The binding site on this putative orphan protein from Pseudoalteromonas posed a problem of mixed chemistry. Glutamates lay close to hydrophobic side chains and a stretch rich in glycine and proline, so a binder had to accommodate charge, nonpolar surface and exposed backbone together.

Target sequence: MQSIPKEKKLSVLFRLEPGCLGPQGIDHVESFCTFVNSHLHQFYFAELSVIPRFDKSLPEWEYSINQRNLDDAKVGIYLTLFKTDKNSFEEQFEEQLTENIELFFSRTK

Starting sequence of the 87-residue helical minibinder: GFEDMSIEELEELAEMLRESIEELKAKAREARIWLRYEERMAKRTGRRSDYEPTIRRLRRAIRELRSMLDEVEDILEEVERELRRQR

Predicted starting complex, target first:
């Protein structure tokens, strides 16, 4: 797979609601985000980062390219270059999160 | 209606609606991700009865959130249509 220059990669910051980790999610969200950030590399066109969503005034998703924020329309246009769309991308990301949640809890017995 | 509101009032309402939509989406995603985990655990352990009450509750919550999203998104569309008409 051809590499994409860093300045042309889609930067994705996702703020994770603690409840994604269940009723006790607040106890796990910080360590989970540290864990999952080393496991987010399935999208060759994107750089993904996950942090806890403690400040509800901040959005769940922030998309940028070369440090310039993109609105939803521009994100959609960018993703068509890789044969996907915003909804499909976000659903695949959620599937990845779920897989990593399962892995995370299996490792912290 | 919205035709009785100033451009400034319509813009403020649109922003409030967008914020509400983002929070409803966040709540739905929260429920959806945990639901997927519960479903995986039910399948992996073979003990579906242990997870079924939670799965049912989360599915209901997601349906209710989707319905609320549809309503708020419809209102936002009307507000944005009126903004385009006045501008």
């Amino acid at each position: 797979m051809q590499s994409i220059p860093k300045e042309k990669k889609l930067s994705v910051l996702f703020r994770l609601e603690p409840g994604c980790l269940g009723p006790q999610g607040i106890d796990h969200v910080e360590s989970f985000c540290t864990f999952v950030n080393s496991h987010l590399h399935q999208f060759y066109f994107a750089e993904l980062s996950v942090i806890p969503r403690f400040d509800k005034s901040l959005p769940e998703w922030e998309y940028s390219i070369n440090q310039r924020n993109l609105d939803d329309a521009k994100v959609g246009i960018y993703l068509t270059l890789f044969k996907t769309d915003k909804n499909s991308f976000e659903e695949q990301f959620e599937e990845q999160l779920t897989e990593n949640i399962e892995l995370f809890f299996s490792r912290t017995k | 209606g919205f035709e009785d509101m100033s451009i400034e009032e319509l813009e403020e309402l649109a922003e409030m609606l967008r914020e509400s939509i983002e929070e409803l989406k966040a709540k739905a995603r929260e429920a959806r991700i945990w639901l997927r985990y519960e479903e995986r655990m039910a399948k992996r352990t073979g003990r579906r009865s242990d997870y079924e009450p939670t799965i049912r509750r989360l599915r209901r919550a997601i349906r209710e959130l989707r319905s609320m999203l549809d309503e708020v998104e419809d209102i936002l569309e009307e507000v944005e249509r009126e903004l385009r008409r006045q501008r």

All structures and binding effects described here were computed, not measured. Each variant was made from the best design so far, called the template, and compared with it. Mutations were always in the binder, and target residues are identified as such.

### Variant 1

The mutations were K to E at position 25, E to D at 30, R to E at 36 and Y to F at 37. K25 had grazed target E60, and E30 had hydrogen-bonded to the backbone of target G19. R36 had formed a salt bridge with target E94, while Y37 lay against target I101, E102 and F105.

The variant was a far poorer predicted binder, with no reliable placement on the target. Reversing positive charges beside target glutamates probably introduced repulsion, although the subtler mutations may have contributed.

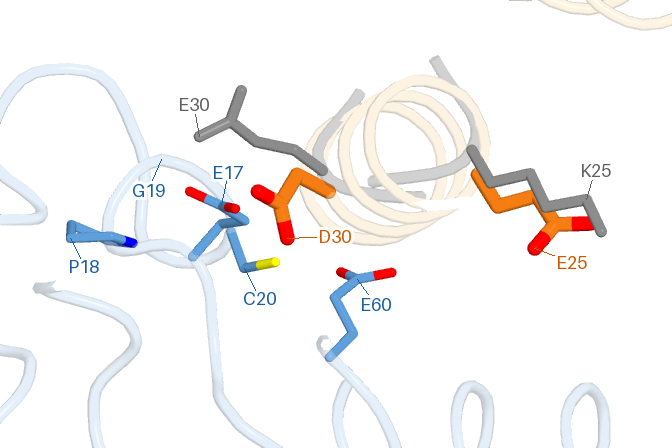
E to D at position 30 and K to E at 25 are overlaid on the template's pose near target E17, G19 and E60, with old side chains gray, new ones orange and target residues blue. In every panel, a dashed line is a polar contact in that particular model; the discussion ignores those that don't recur across predictions.

### Variant 2

I to V at position 33 shortened a side chain touching target C20 and E94, while R to A at 60 lay outside the interface. The pair was predicted to be harmless but no improvement, and was not kept. Valine preserved those contacts, suggesting that isoleucine's extra carbon was dispensable.

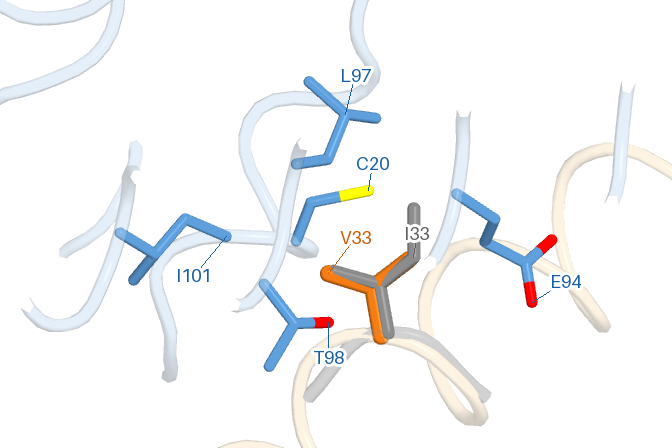
I to V at position 33 is shown with target C20, E94 and L97.

### Variant 3

This variant combined E to D at position 23, A to V at 26, E to D at 30 and R to K at 36. The old residues had met target R53, E60, G19 and E94, respectively. Binding was predicted to diminish sharply, and no convincing complex emerged. Since every charge was conserved, altered reach or shape was the likely cause.

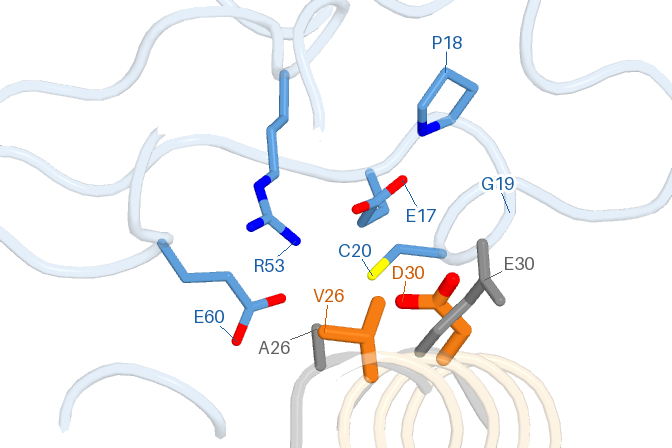
E to D at position 30 and A to V at 26 appear with target E17, G19 and E60.

### Variant 4

R to A at position 32 and R to S at 40 replaced arginines that paired with target glutamates, the first with E94 and the second with E99 and E102. The variant was much less likely to bind, by the model. A32 made no lasting contact, S40 offered only a hydrogen bond to target E102, and binder R36 lost its bridge to target E94. This acidic surface apparently favored long, positive side chains.

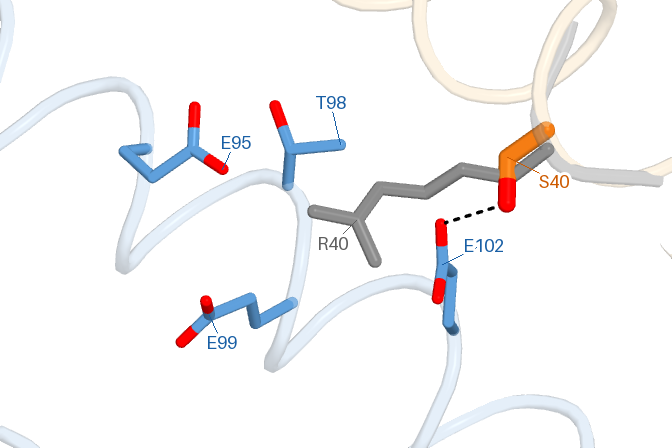
R to S at position 40 is shown with target T98, E99 and E102.

### Variant 5

L to A at position 35 and E to L at 38 altered residues of the first helix that had no persistent target contact. Together they were predicted to boost binding, and this variant became the template. Neither new residue engaged the target, and binder R29 lost a bridge to target E90, so the contacts did not explain the gain.

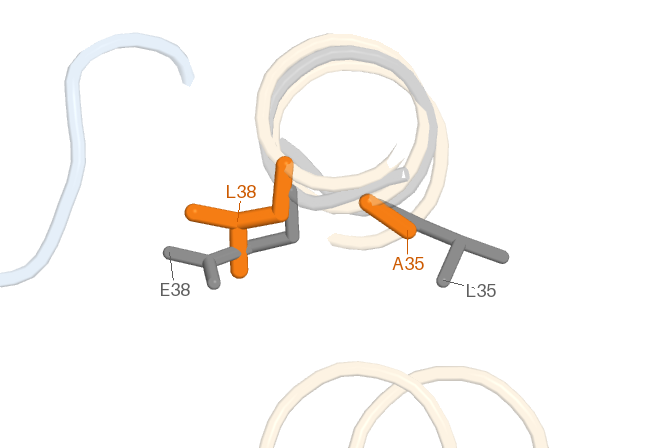
L to A at position 35 and E to L at 38 appear with no target residue near enough to draw.

### Variant 6

K to F at position 25 and R to F at 44 replaced a lysine brushing target E60 and an arginine bridging to target E102. The result was a poorer predicted binder. F25 still brushed its neighbor, but F44 made no sustained contact. Aromatic rings may have suited these acidic surroundings less well than flexible, positive side chains.

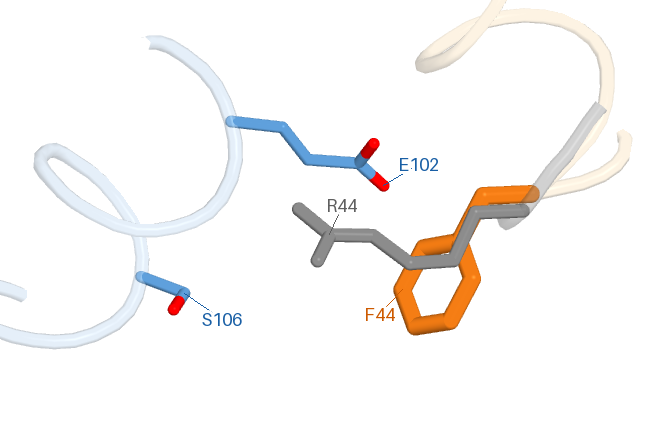
R to F at position 44 is shown with target E102 and S106.

### Variant 7

The mutations were E to Y at position 23, R to H at 29, E to L at 30 and R to N at 44. R29 had rested against target F14 and W61 while bridging to target E60 and E94. The other three had met target R53, G19 and E102, respectively.

The set was predicted to be very harmful, leaving the binder's position uncertain. Histidine, shorter and mostly neutral, probably could not replace arginine, though any of the four could have contributed.

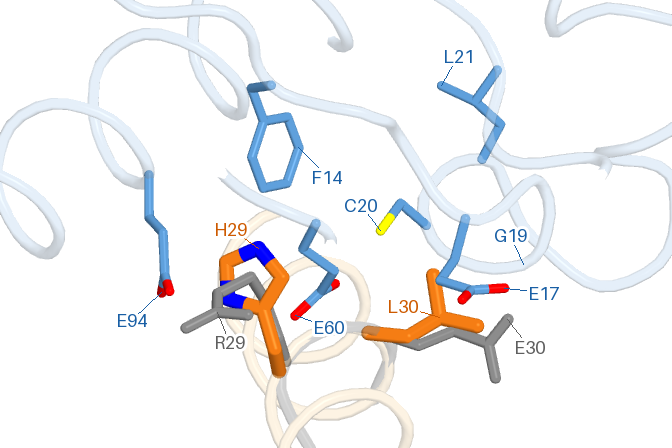
R to H at position 29 and E to L at 30 are overlaid on the template's pose near target F14, G19, E60 and E94.

### Variant 8

I to A at position 21 and E to G at 22 accompanied I to V at 33 and R to A at 60. Only I33 had consistently touched the target, at C20. The variant was a better predicted binder and became the template.

V33 touched target C20 and E94, while binder R29 lay less closely against the latter. The mutations at 33 and 60 had been neutral on the earlier template, hinting at a role for 21 or 22, but neither gained a contact to explain it.

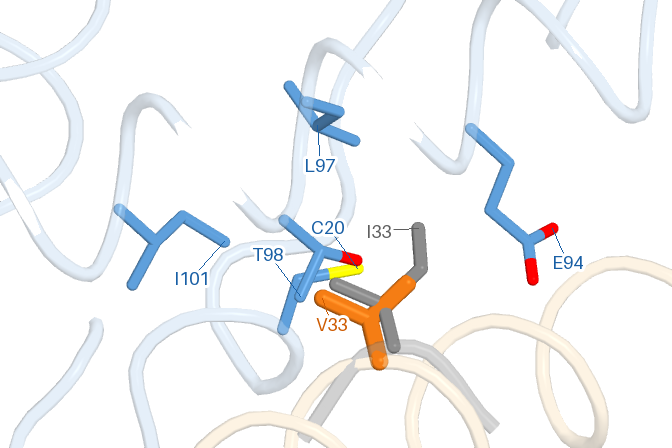
I to V at position 33 appears among target C20, E94 and I101.

### Variant 9

S to E at position 20 lay off the interface, whereas W to Y at 34 replaced a ring resting on target L21, G22 and P23. Predicted binding was essentially unchanged, and the template stayed. Tyrosine covered the same residues, suggesting that a smaller flat ring could serve on this surface.

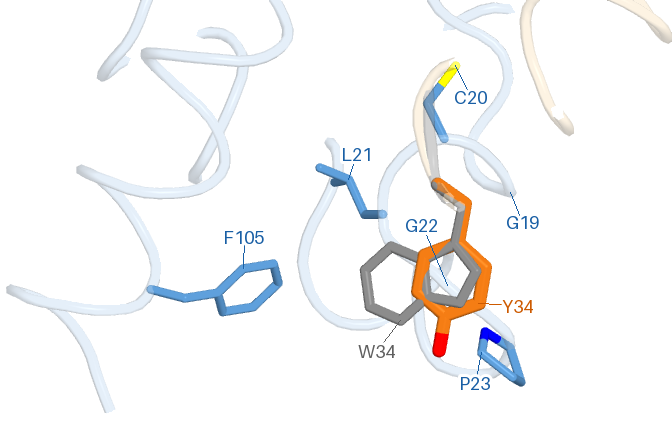
W to Y at position 34 is shown with target L21, G22 and P23.

### Variant 10

This variant carried E to Q at position 23, R to T at 29, R to L at 32 and R to Y at 36. E23 had paired with target R53, and the arginines had converged on target E94. Binding was predicted to fall steeply, with no dependable arrangement of the complex. Removing the positive charge around that glutamate was a plausible cause.

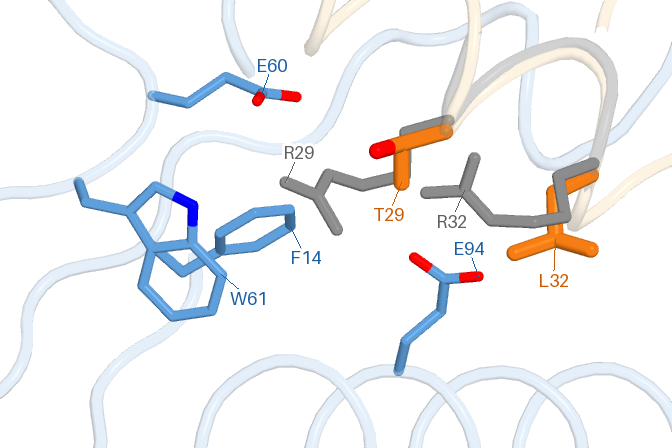
R to T at position 29 and R to L at 32 are overlaid on the template's pose near target F14, E60, W61 and E94.

### Variant 11

The mutations were K to E at position 25, E to L at 30, V to A at 33 and R to V at 44. The old residues had touched target E60 (lightly), G19, C20 and E102, respectively. The model made this variant far less likely to bind and could not place it reliably. Leucine's side chain cannot hydrogen-bond and alanine fills less space, but these possible costs were inseparable from the charge changes.

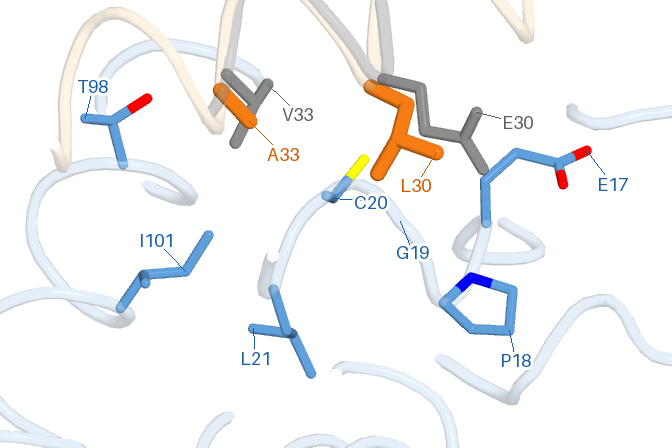
E to L at position 30 and V to A at 33 are overlaid on the template's pose near target G19, C20 and I101.

### Variant 12

E to N at position 30, R to K at 32, W to F at 34 and R to K at 44 changed partners of target G19, E94, P23 and E102, respectively. Together they were predicted to be strongly harmful.

Both lysines formed salt bridges, and F34 kept the tryptophan's contacts. N30, however, lacked the hydrogen bond to the backbone of target G19. That loss was a plausible explanation, though it was not isolated.

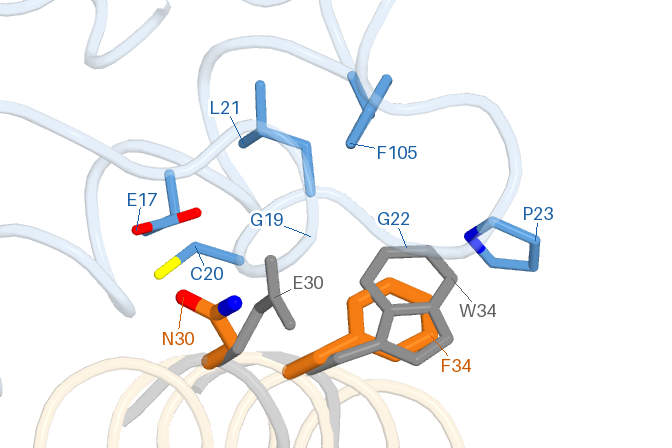
W to F at position 34 and E to N at 30 appear with target E17, G19, L21 and P23.

### Variant 13

W to Y at position 34 came with M to K at 16, R to Y at 48 and R to Y at 59. Only W34 had steadily contacted the target, along L21 to P23. The set was predicted to be harmless, without displacing the template. Y34 again covered that stretch, and the others were probably tolerated because they remained outside the interface.

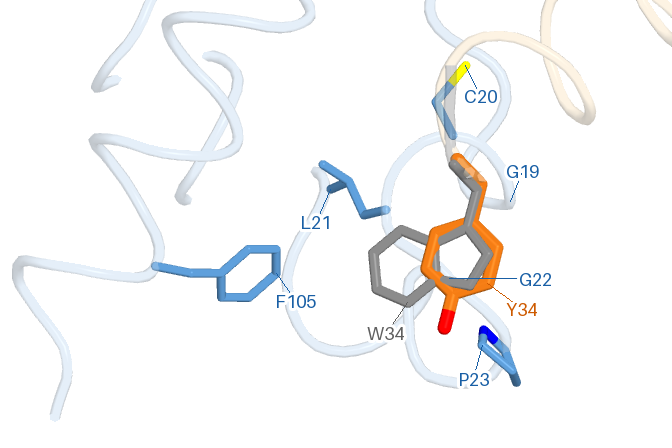
W to Y at position 34 appears beside target L21, G22 and P23.

### Variant 14

The mutations were E to D at positions 23 and 30, R to E at 36 and Y to F at 37. The old residues had met target R53, G19, E94 and F105, respectively. This was a much poorer predicted binder, lacking a well-defined pose. The aspartates may have fallen short of their partners, while E36 may have repelled target E94.

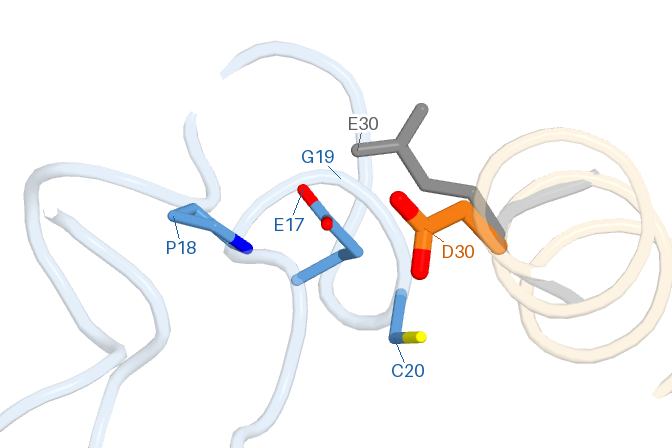
E to D at position 30 is overlaid on the template's pose near target E17, G19 and C20.

### Variant 15

R to D at position 40 and R to N at 44 replaced the arginines bridging to target E102. R40 had also lain along target T98 and E99. The pair was predicted to diminish binding greatly, and no trustworthy complex resulted. Aspartate probably turned attraction into repulsion, with no positive charge left at 44 to compensate.

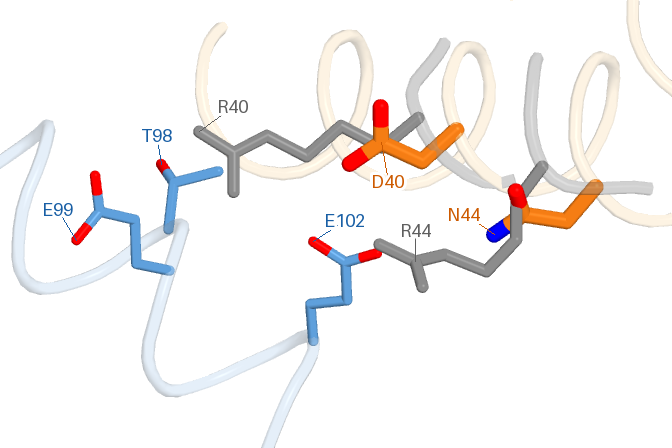
R to D at position 40 and R to N at 44 are overlaid on the template's pose near target T98, E99 and E102.

### Variant 16

W to Y at position 34 and R to K at 44 changed the ring over target L21 to P23 and an arginine paired with target E102. The predicted effect was neutral, so the template was retained. Y34 kept the ring's contacts, while K44 only skimmed target E102 and S106. A firm salt bridge at 44 thus seemed unnecessary, at least while the positive charge remained.

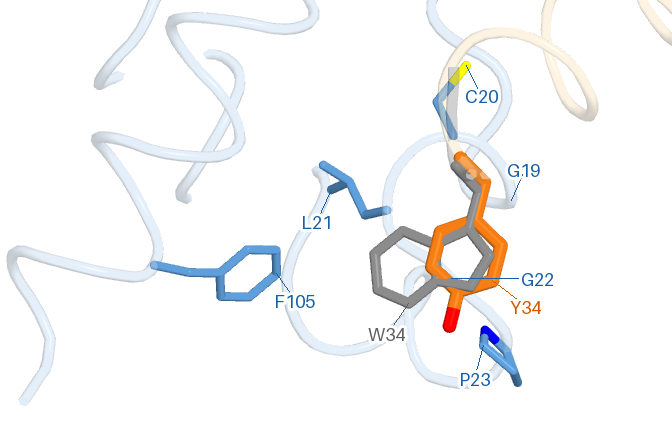
W to Y at position 34 is drawn with target L21, P23 and F105.

### Variant 17

This variant combined A to N at position 26, E to R at 30, W to V at 34 and R to Q at 40. A26 had nestled against target E17 and E60, and the others had met target G19, P23 and E102, respectively. The combination was predicted to be severely harmful, with the pose unresolved. Although arginine removed the like-charge pairing of binder E30 with target E17, crowding or the loss of aromatic and polar contacts may have outweighed any relief.

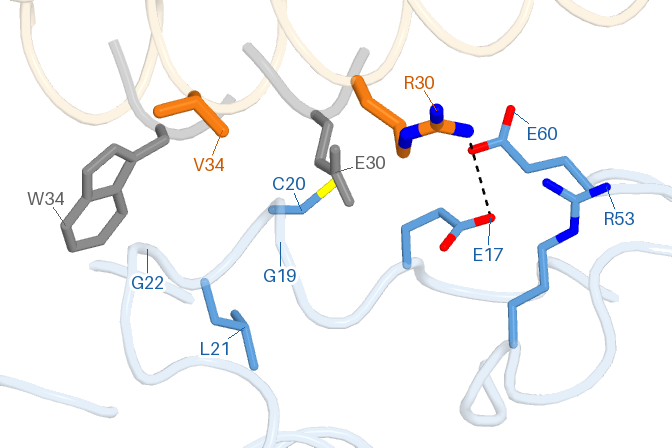
E to R at position 30 and W to V at 34 appear with target E17, G19 and L21.

### Variant 18

The mutations were E to Y at position 23, R to F at 29, E to M at 30 and V to A at 33. The old residues had engaged target R53, E60, G19 and C20, respectively. By the model, the variant was far less likely to bind and had no credible placement. Largely nonpolar replacements probably could not make up for the salt bridges and backbone hydrogen bond.

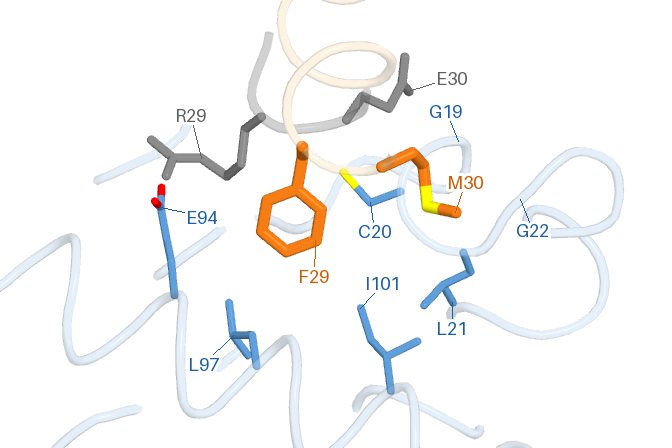
R to F at position 29 and E to M at 30 are overlaid on the template's pose near target G19, C20 and E94.

### The resulting design

Variant 8 was the best predicted binder overall. It carried I to A at position 21, E to G at 22, I to V at 33, L to A at 35, E to L at 38 and R to A at 60.

Final sequence: GFEDMSIEELEELAEMLRESAGELKAKAREARVWARYLERMAKRTGRRSDYEPTIRRLRAAIRELRSMLDEVEDILEEVERELRRQR

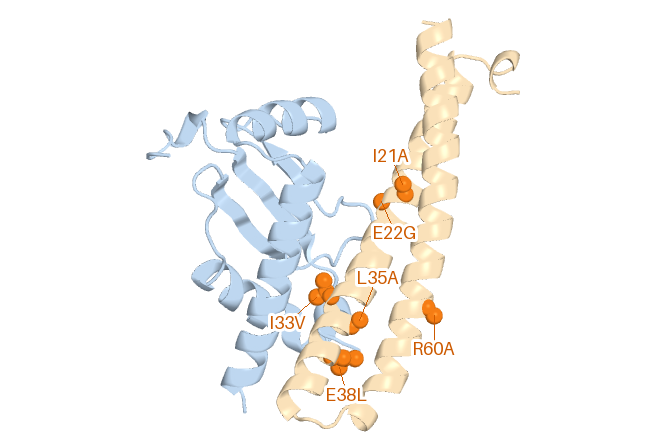
The final complex is shown with the target pale blue, the binder pale orange and side chains that differ from the start as orange spheres.

The predictions favored one helix presenting arginines to the target's glutamates: R29 to target E60 and E94, R32 and R36 to target E94, and R40 and R44 to target E102. Lysine was tolerated at 44. Nonpolar contact came from alanine at 26, valine or isoleucine at 33, tryptophan or tyrosine at 34, and tyrosine at 37.

They also favored keeping E23 opposite target R53, and E30 against the backbone of target G19 despite nearby target E17. Every variant altering either glutamate was a far poorer predicted binder, although each carried other mutations too. The combinations to avoid, by the model, were those that shortened or replaced these glutamates, or removed or reversed the positive charges facing the acidic surface. Both predicted gains came from variants that left all these charged residues in place and mostly changed positions outside the interface.